Fitting a minibinder to a MarR family regulator

How does a small helical protein hold on to a surface that is both greasy and charged? This site on a MarR family winged helix-turn-helix transcriptional regulator from Rubrobacter mixes aromatic and aliphatic side chains with arginines and exposed backbone. A partner has to cover the nonpolar parts without stranding the polar ones.

The target: MNIEGGEALSERLVEDLMSLWRILRGVTNPMKRGEITPQQYWLLRQLWREGPMSIGEIARSLGITQGSATSACQRLERAGMVRRERQAEDERVVLVELTEKGREQYEGWKRRRREVLSGLVSVLDEGEKRELSRLIERVLEAAEERVEEDRR

The starting binder, 89 residues long: DDDDDDDEDEEEHKKWQINQLKIGVKELKKLIEEAKKGDKEKEKEAKKMFKELLENIMNLLKSANPENAKILKILLIIVLKSYFKFLNR

Predicted complex (target, then binder):
Amino acid sequence: MNIEGGEALSERLVEDLMSLWRILRGVTNPMKRGEITPQQYWLLRQLWREGPMSIGEIARSLGITQGSATSACQRLERAGMVRRERQAEDERVVLVELTEKGREQYEGWKRRRREVLSGLVSVLDEGEKRELSRLIERVLEAAEERVEEDRR
Amino acid sequence: DDDDDDDEDEEEHKKWQINQLKIGVKELKKLIEEAKKGDKEKEKEAKKMFKELLENIMNLLKSANPENAKILKILLIIVLKSYFKFLNR
């Protein structure tokens, strides 16, 4: 593990961070793990962010046809992830919304990233955790200074 | 609420959205070819698909970054040329 110069070590560190980022994305992304299709995932994400939506709104948001949006919603409804709610004042207005099961599933996928990171840092002893935290804080301070400079 | 590594999720989503539009453009061209053979039902479907594609492309252009905007504008041109050429045949 001999590093001949500061630039060589820096380049290796950058590559290591990029590799770690890619690995974490791969193990936490439910679409890459085959747990859900991309169409279903993006549909749940939109409902989670925006709240109840009509089929037309879903189609426009995802860039798909209304027929495809309808089919995706039907599959998610059968899985218990969404429900259709007819509006009382206008029966022709149907909104799709997350069920409690759908919301918990999507939020569970979001929590997975934190859980995986927790597991990864657990391989370090307390001294190693403390030193890593100190180093990351220094990098985070530099990153936040760049954000503040861009906002001025 | 926006810290769920949204930058890469958002880029993946945008790429997926554009890919869906590319698939739609291919389907529109297929419907147009069927409509040219005199299939009235396919002509009706082509008109519907054209309107949906146009609306979806315009919607995504509202928030597109410059790179994605270039791609969306190309798709828009293809959709317009393909359908209006069919109308003027």

Every structure and binding effect here is a computer prediction, not a measurement. Each variant carries substitutions in the binder and is compared with the reference, the best design so far.

Q: What happens with Asp4→Glu, Asn56→Leu and Leu60→Gln?

A: The variant ranks worse. In helix 2, Asn56 hydrogen-bonds to the backbone of the target's Ile64. Leucine lies against target residues 63 to 65 but cannot make that bond, a plausible cost. Position 4 has no lasting contact and position 60 only grazes the target.

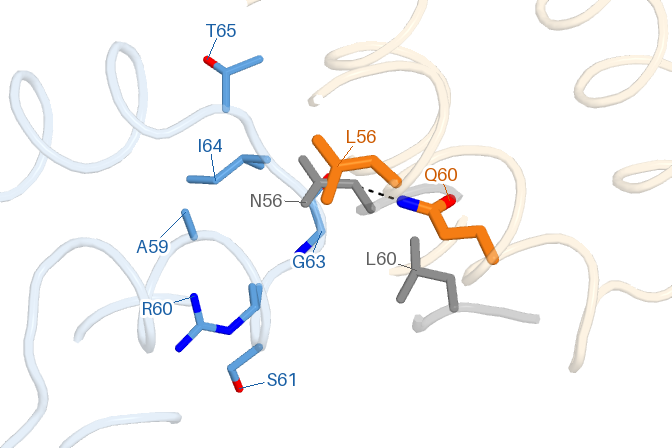
Asn56→Leu and Leu60→Gln near the target's Arg60, Gly63 and Ile64, with old side chains gray, new ones orange and target residues blue. The close-ups each come from a single predicted structure, whose polar contacts are dashed; a bond that most other predictions lack is treated as absent in the text.

Q: How do Asp9→Ile and Leu60→Tyr fare?

A: They are predicted to be very damaging, leaving no reliable binding arrangement. Isoleucine cannot reproduce Asp9's hydrogen bond from helix 1 to the target's Tyr41, and tyrosine adds bulk at the interface's edge. Either could be responsible.

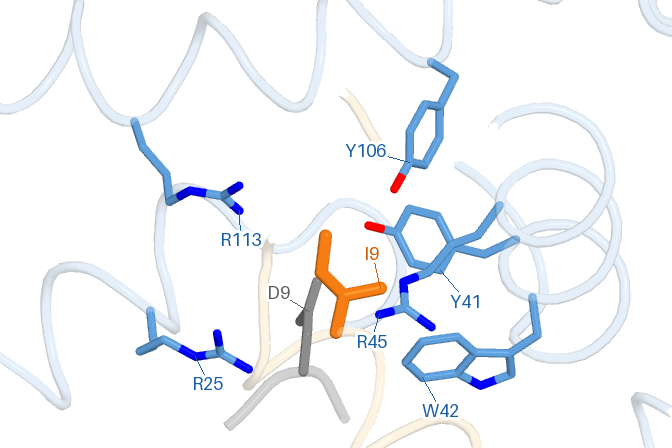
Asp9→Ile, overlaid on the reference pose, near the target's Tyr41, Trp42 and Arg45.

Q: What about Gln17→Arg?

A: It ranks far worse, and its placement becomes uncertain. Gln17, in helix 1, hydrogen-bonds to the backbone of the target's Ser61 and rests against Leu62. A longer, charged side chain probably fits this spot poorly.

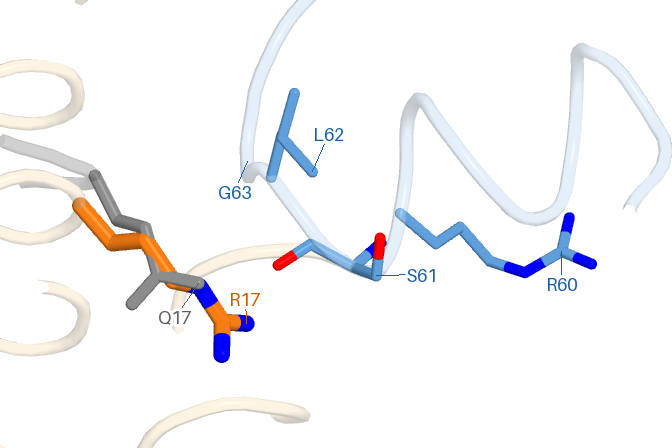
Gln17→Arg beside the target's Ser61 and Leu62.

Q: And Asp4→Glu, Gln17→Leu and Glu52→Ser?

A: This variant underperforms badly in silico, with no dependable pose. Leucine cannot supply Gln17's hydrogen bond, again suggesting that the amide matters. However, the loop changes too, as does Glu52, which brushes the target's Thr65 and Gln66 from helix 2.

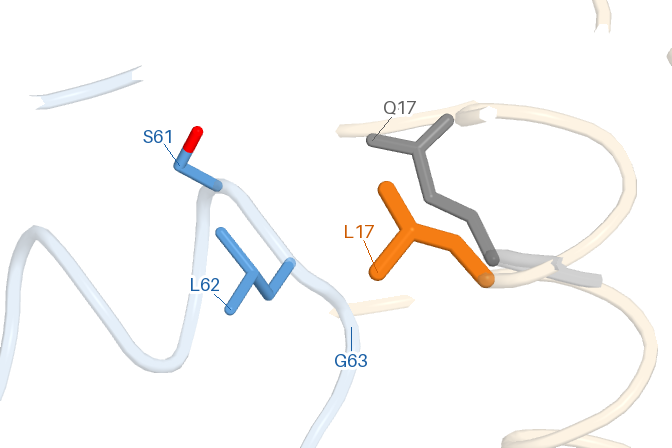
Gln17→Leu, overlaid on the reference pose, near the target's Ser61 and Leu62.

Q: What do Asp2→Glu and Glu8→Ser do?

A: The pair ranks better and becomes the reference. Glu2, in the opening loop, gains a faint touch on the target's Lys110. Ser8 gives up Glu8's contact with the target's Trp21, and the binder's Asp5 no longer nestles against Arg113. These contacts do not explain the gain.

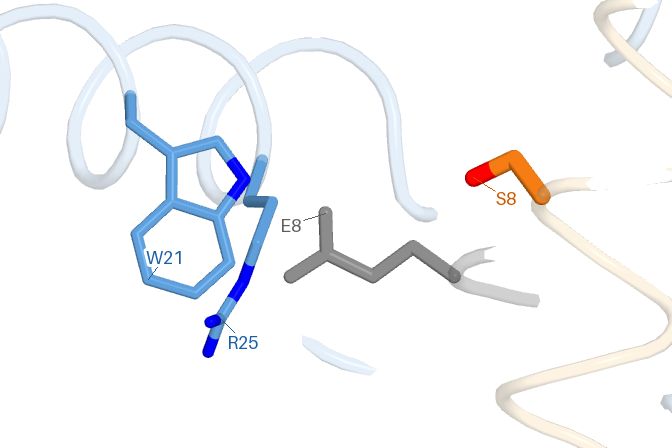
Glu8→Ser near the target's Trp21 and Arg25.

Q: Does Glu10→Asp make a difference?

A: It is predicted to be harmless but no improvement, so Glu10 stays. This helix 1 glutamate forms a salt bridge with the target's Arg45, while aspartate pairs with both Arg45 and Arg49. Either acid seems to serve.

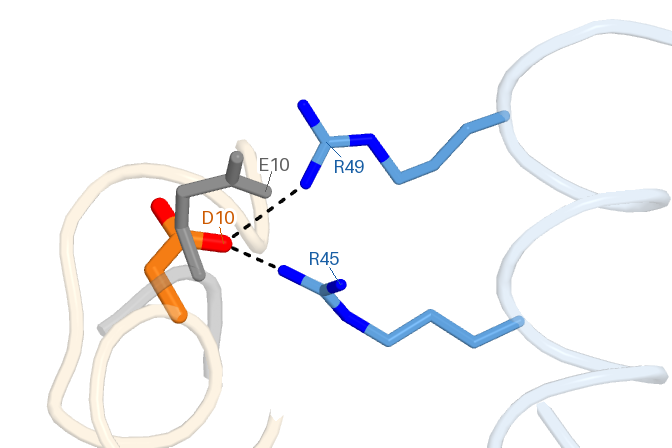
Glu10→Asp facing the target's Arg45 and Arg49.

Q: Where do Glu10→Gln and Glu52→Ser lead?

A: They are expected to reduce affinity sharply, and no convincing complex emerges. Glutamine lacks the charge for the salt bridge to the target's Arg45, and serine may be too short to reach Thr65 as Glu52 does. The effects cannot be separated.

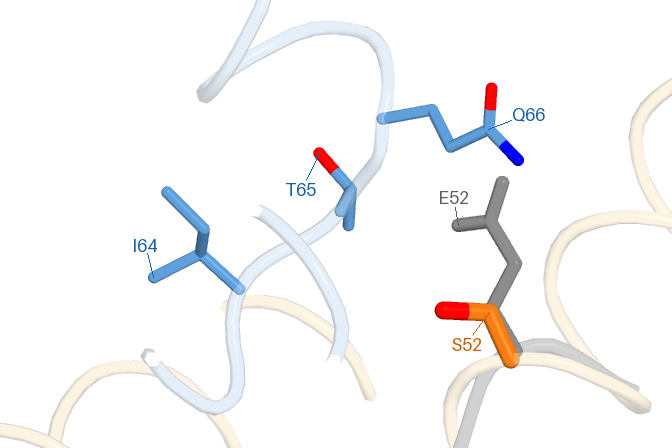
Glu52→Ser near the target's Thr65 and Gln66.

Q: How about Asp5→Glu, Trp16→Phe and Asn59→Tyr?

A: The variant outperforms the reference in silico and replaces it. In helix 1, Phe16 keeps tryptophan's contacts with the target's Pro38, Gln39, Trp42 and Leu62, losing Ile64. In helix 2, Tyr59 gives up a hydrogen bond to the backbone of the target's Arg60 and lies against Arg60 and Ser61. Glu5 stays peripheral, and the binder's His13 gains a hydrogen bond to Gln46. The smaller ring may let the helix settle, though the credit belongs to the set.

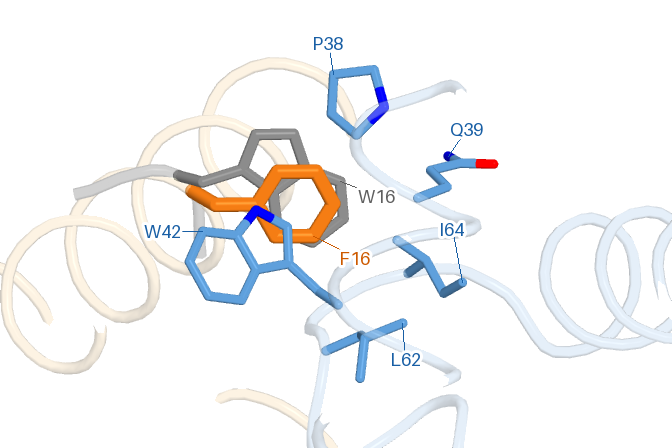
Trp16→Phe among the target's Pro38, Gln39, Trp42, Leu62 and Ile64.

Q: What follows from Glu5→Asp and Glu52→Lys?

A: The pair ranks far worse and cannot be placed reliably. Glu5 only skims the target's Lys110, and earlier references had aspartate there, so suspicion falls on the charge reversal. Glu52 now touches the target's Thr65 and hydrogen-bonds to the Gln66 backbone, an arrangement lysine probably cannot keep.

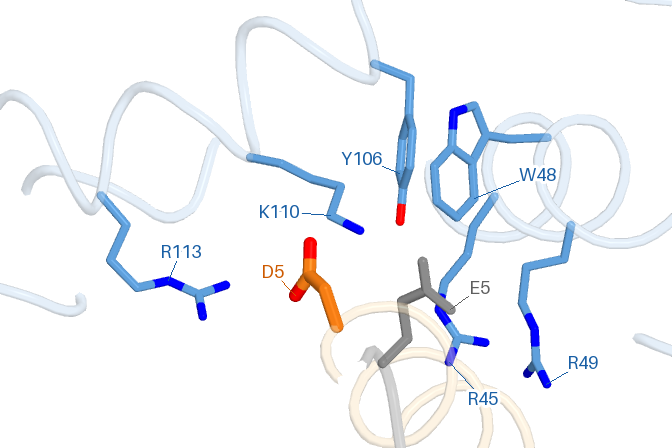
Glu5→Asp, overlaid on the reference pose, near the target's Lys110 and Arg113.

Q: What is the effect of Asp9→Glu?

A: It is predicted to be tolerated, ranking about level, and is not kept. Asp9 here pairs with the target's Arg113. Glutamate instead pairs with Arg45, hydrogen-bonds to Tyr41 and Tyr106, and touches Trp42. More contacts need not mean a better rank.

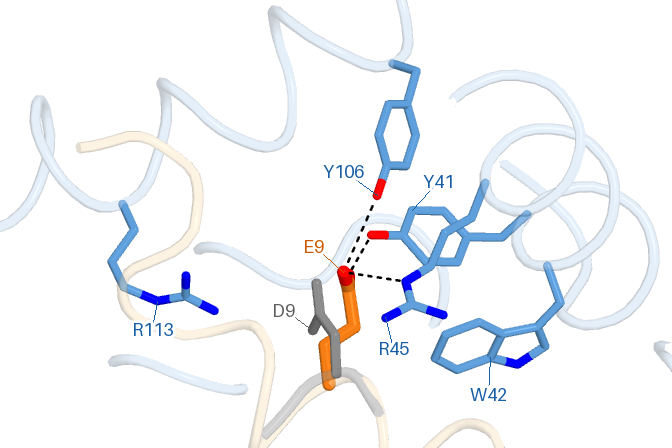
Asp9→Glu among the target's Tyr41, Trp42, Arg45, Tyr106 and Arg113.

Q: What does Glu10→Asp do in this reference?

A: The ranking is again essentially unchanged, and Glu10 remains. Aspartate adds the target's Arg49 to the existing Arg45 pairing, suggesting that charge matters more than length.

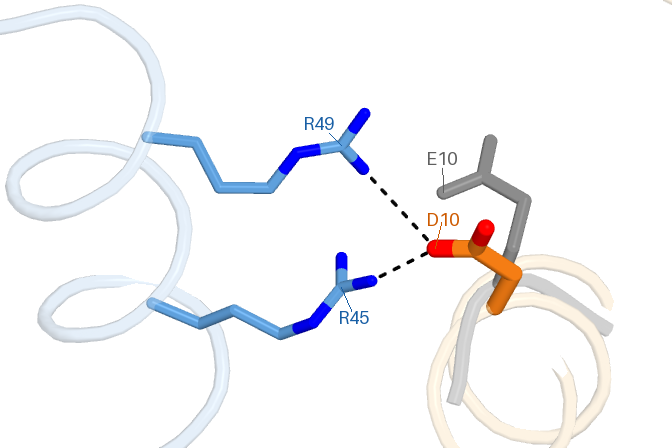
Glu10→Asp beside the target's Arg45 and Arg49.

Q: How does Phe16→Glu fare?

A: It is predicted to be severely harmful, with no trustworthy pose. Phe16 covers the target's Pro38, Trp42 and Leu62. Glutamate would remove that cover and push a charge into a largely nonpolar patch, the likely cause.

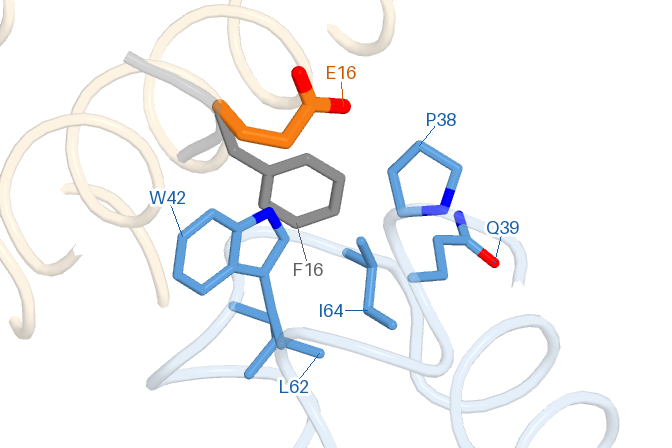
Phe16→Glu, overlaid on the reference pose, near the target's Pro38, Trp42 and Leu62.

Q: What about Met49→Leu, Glu52→Ala and Glu55→Arg?

A: These helix 2 substitutions rank far worse, leaving the docking unresolved. Met49's contact with the target's Thr65 is reshaped, alanine cannot make Glu52's hydrogen bond, and Glu55's salt bridge partner, the target's Arg60, now faces a like charge. Any of these could contribute.

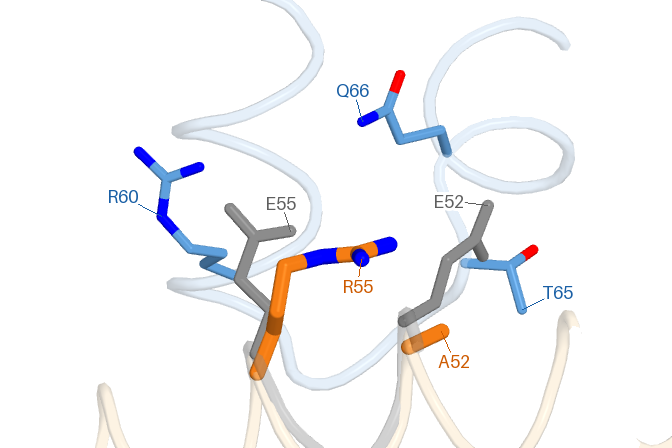
Glu55→Arg and Glu52→Ala near the target's Arg60, Thr65 and Gln66.

Q: What happens with His13→Phe?

A: It is expected to enhance affinity and becomes the reference. Like histidine, Phe13 sits in helix 1 against the target's Trp42, Gln46 and Leu62. The hydrogen bond to Gln46 disappears, along with some contacts from the binder's Gln17, Tyr59 and Leu60. A more hydrophobic ring apparently suits this patch enough to outweigh those losses.

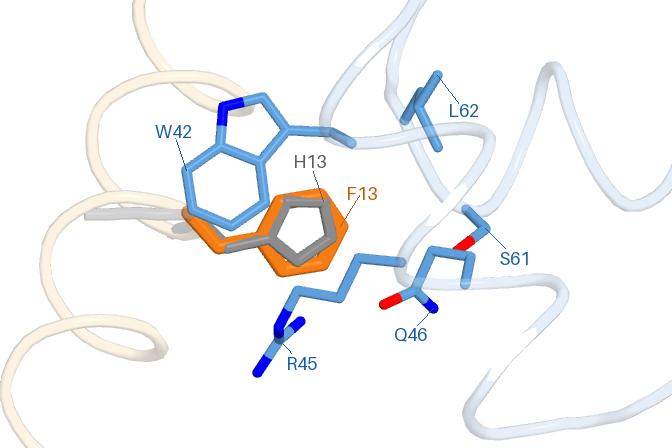
His13→Phe against the target's Trp42, Gln46 and Leu62.

Q: And Phe16→Ile, Met49→Trp and Glu55→Trp?

A: The variant underperforms heavily in silico, without a credible pose. Isoleucine removes the flat ring beside the target's Trp42, one tryptophan may crowd Thr65, and the other ends the salt bridge with Arg60. No single cause can be assigned.

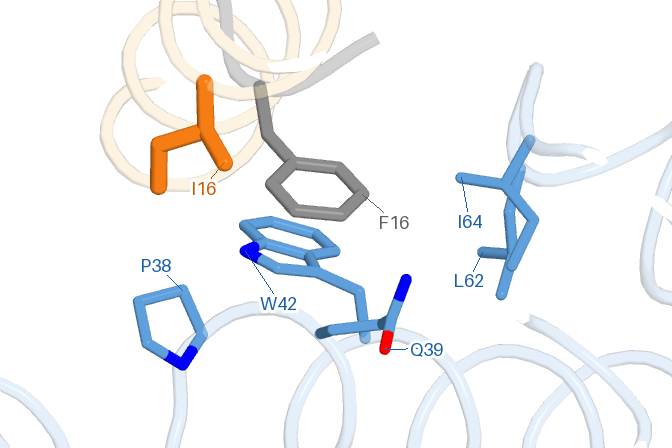
Phe16→Ile near the target's Pro38, Gln39, Trp42 and Leu62.

Q: What does Glu52→Gln do?

A: It ranks about the same, so Glu52 stays. Glutamine keeps the contact with the target's Thr65 and the hydrogen bond to the Gln66 backbone, though it lies less snugly against Gln66. Length and hydrogen bonding seem to count for more than negative charge.

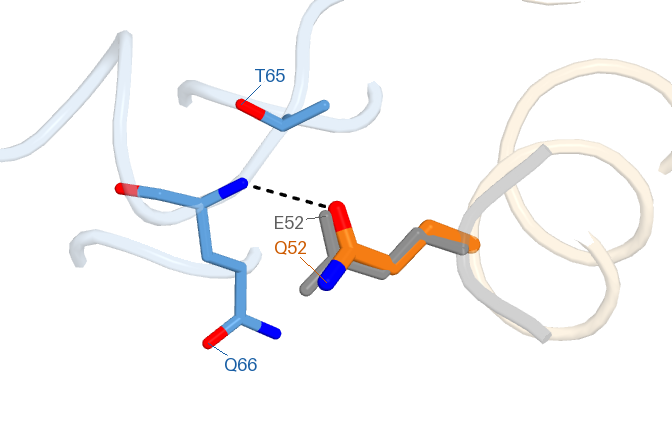
Glu52→Gln beside the target's Thr65 and Gln66.

The best design overall carries Asp2→Glu, Asp5→Glu, Glu8→Ser, His13→Phe, Trp16→Phe and Asn59→Tyr. It ranks far better than the start, and its interface is predicted with confidence.

Its sequence: DEDDEDDSDEEEFKKFQINQLKIGVKELKKLIEEAKKGDKEKEKEAKKMFKELLENIMYLLKSANPENAKILKILLIIVLKSYFKFLNR

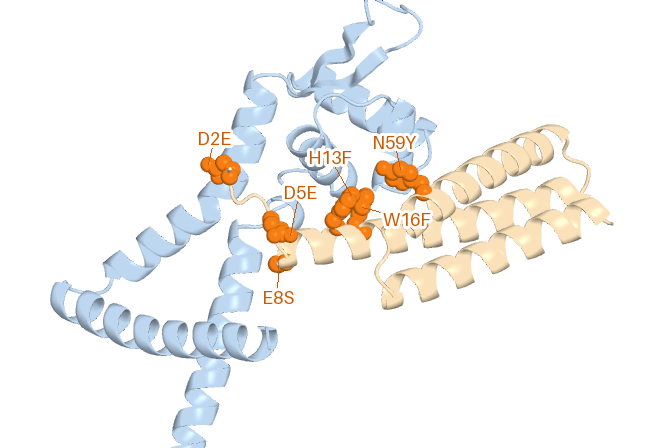
The final complex, with the target pale blue, the binder pale orange and side chains that differ from the start as orange spheres.

So what does this target want? The predictions favor aromatic rings at binder positions 13 and 16, over the target's Trp42 and Leu62. Phenylalanine improves the rank on its own at 13, and as part of a set at 16. Around them, the favored designs offer an acid at 9, an acid at 10 for the target's Arg45 and Arg49, and Glu55 for its Arg60.

Along the target's stretch from Arg60 to Gln66, the predictions favor side chains that hydrogen-bond to backbone: the binder's Gln17, Asn56, and glutamate or glutamine at 52. Its Gln20, Leu21, Met49 and Tyr59 add close contacts there, though none was tested alone.

The clearest things to avoid are glutamate at 16 and arginine at 17. With less certainty, since these changes came in groups, the predictions also disfavor removing the acids at 9, 10 and 55, placing leucine at 17 or 56, and putting a short or positive side chain at 52.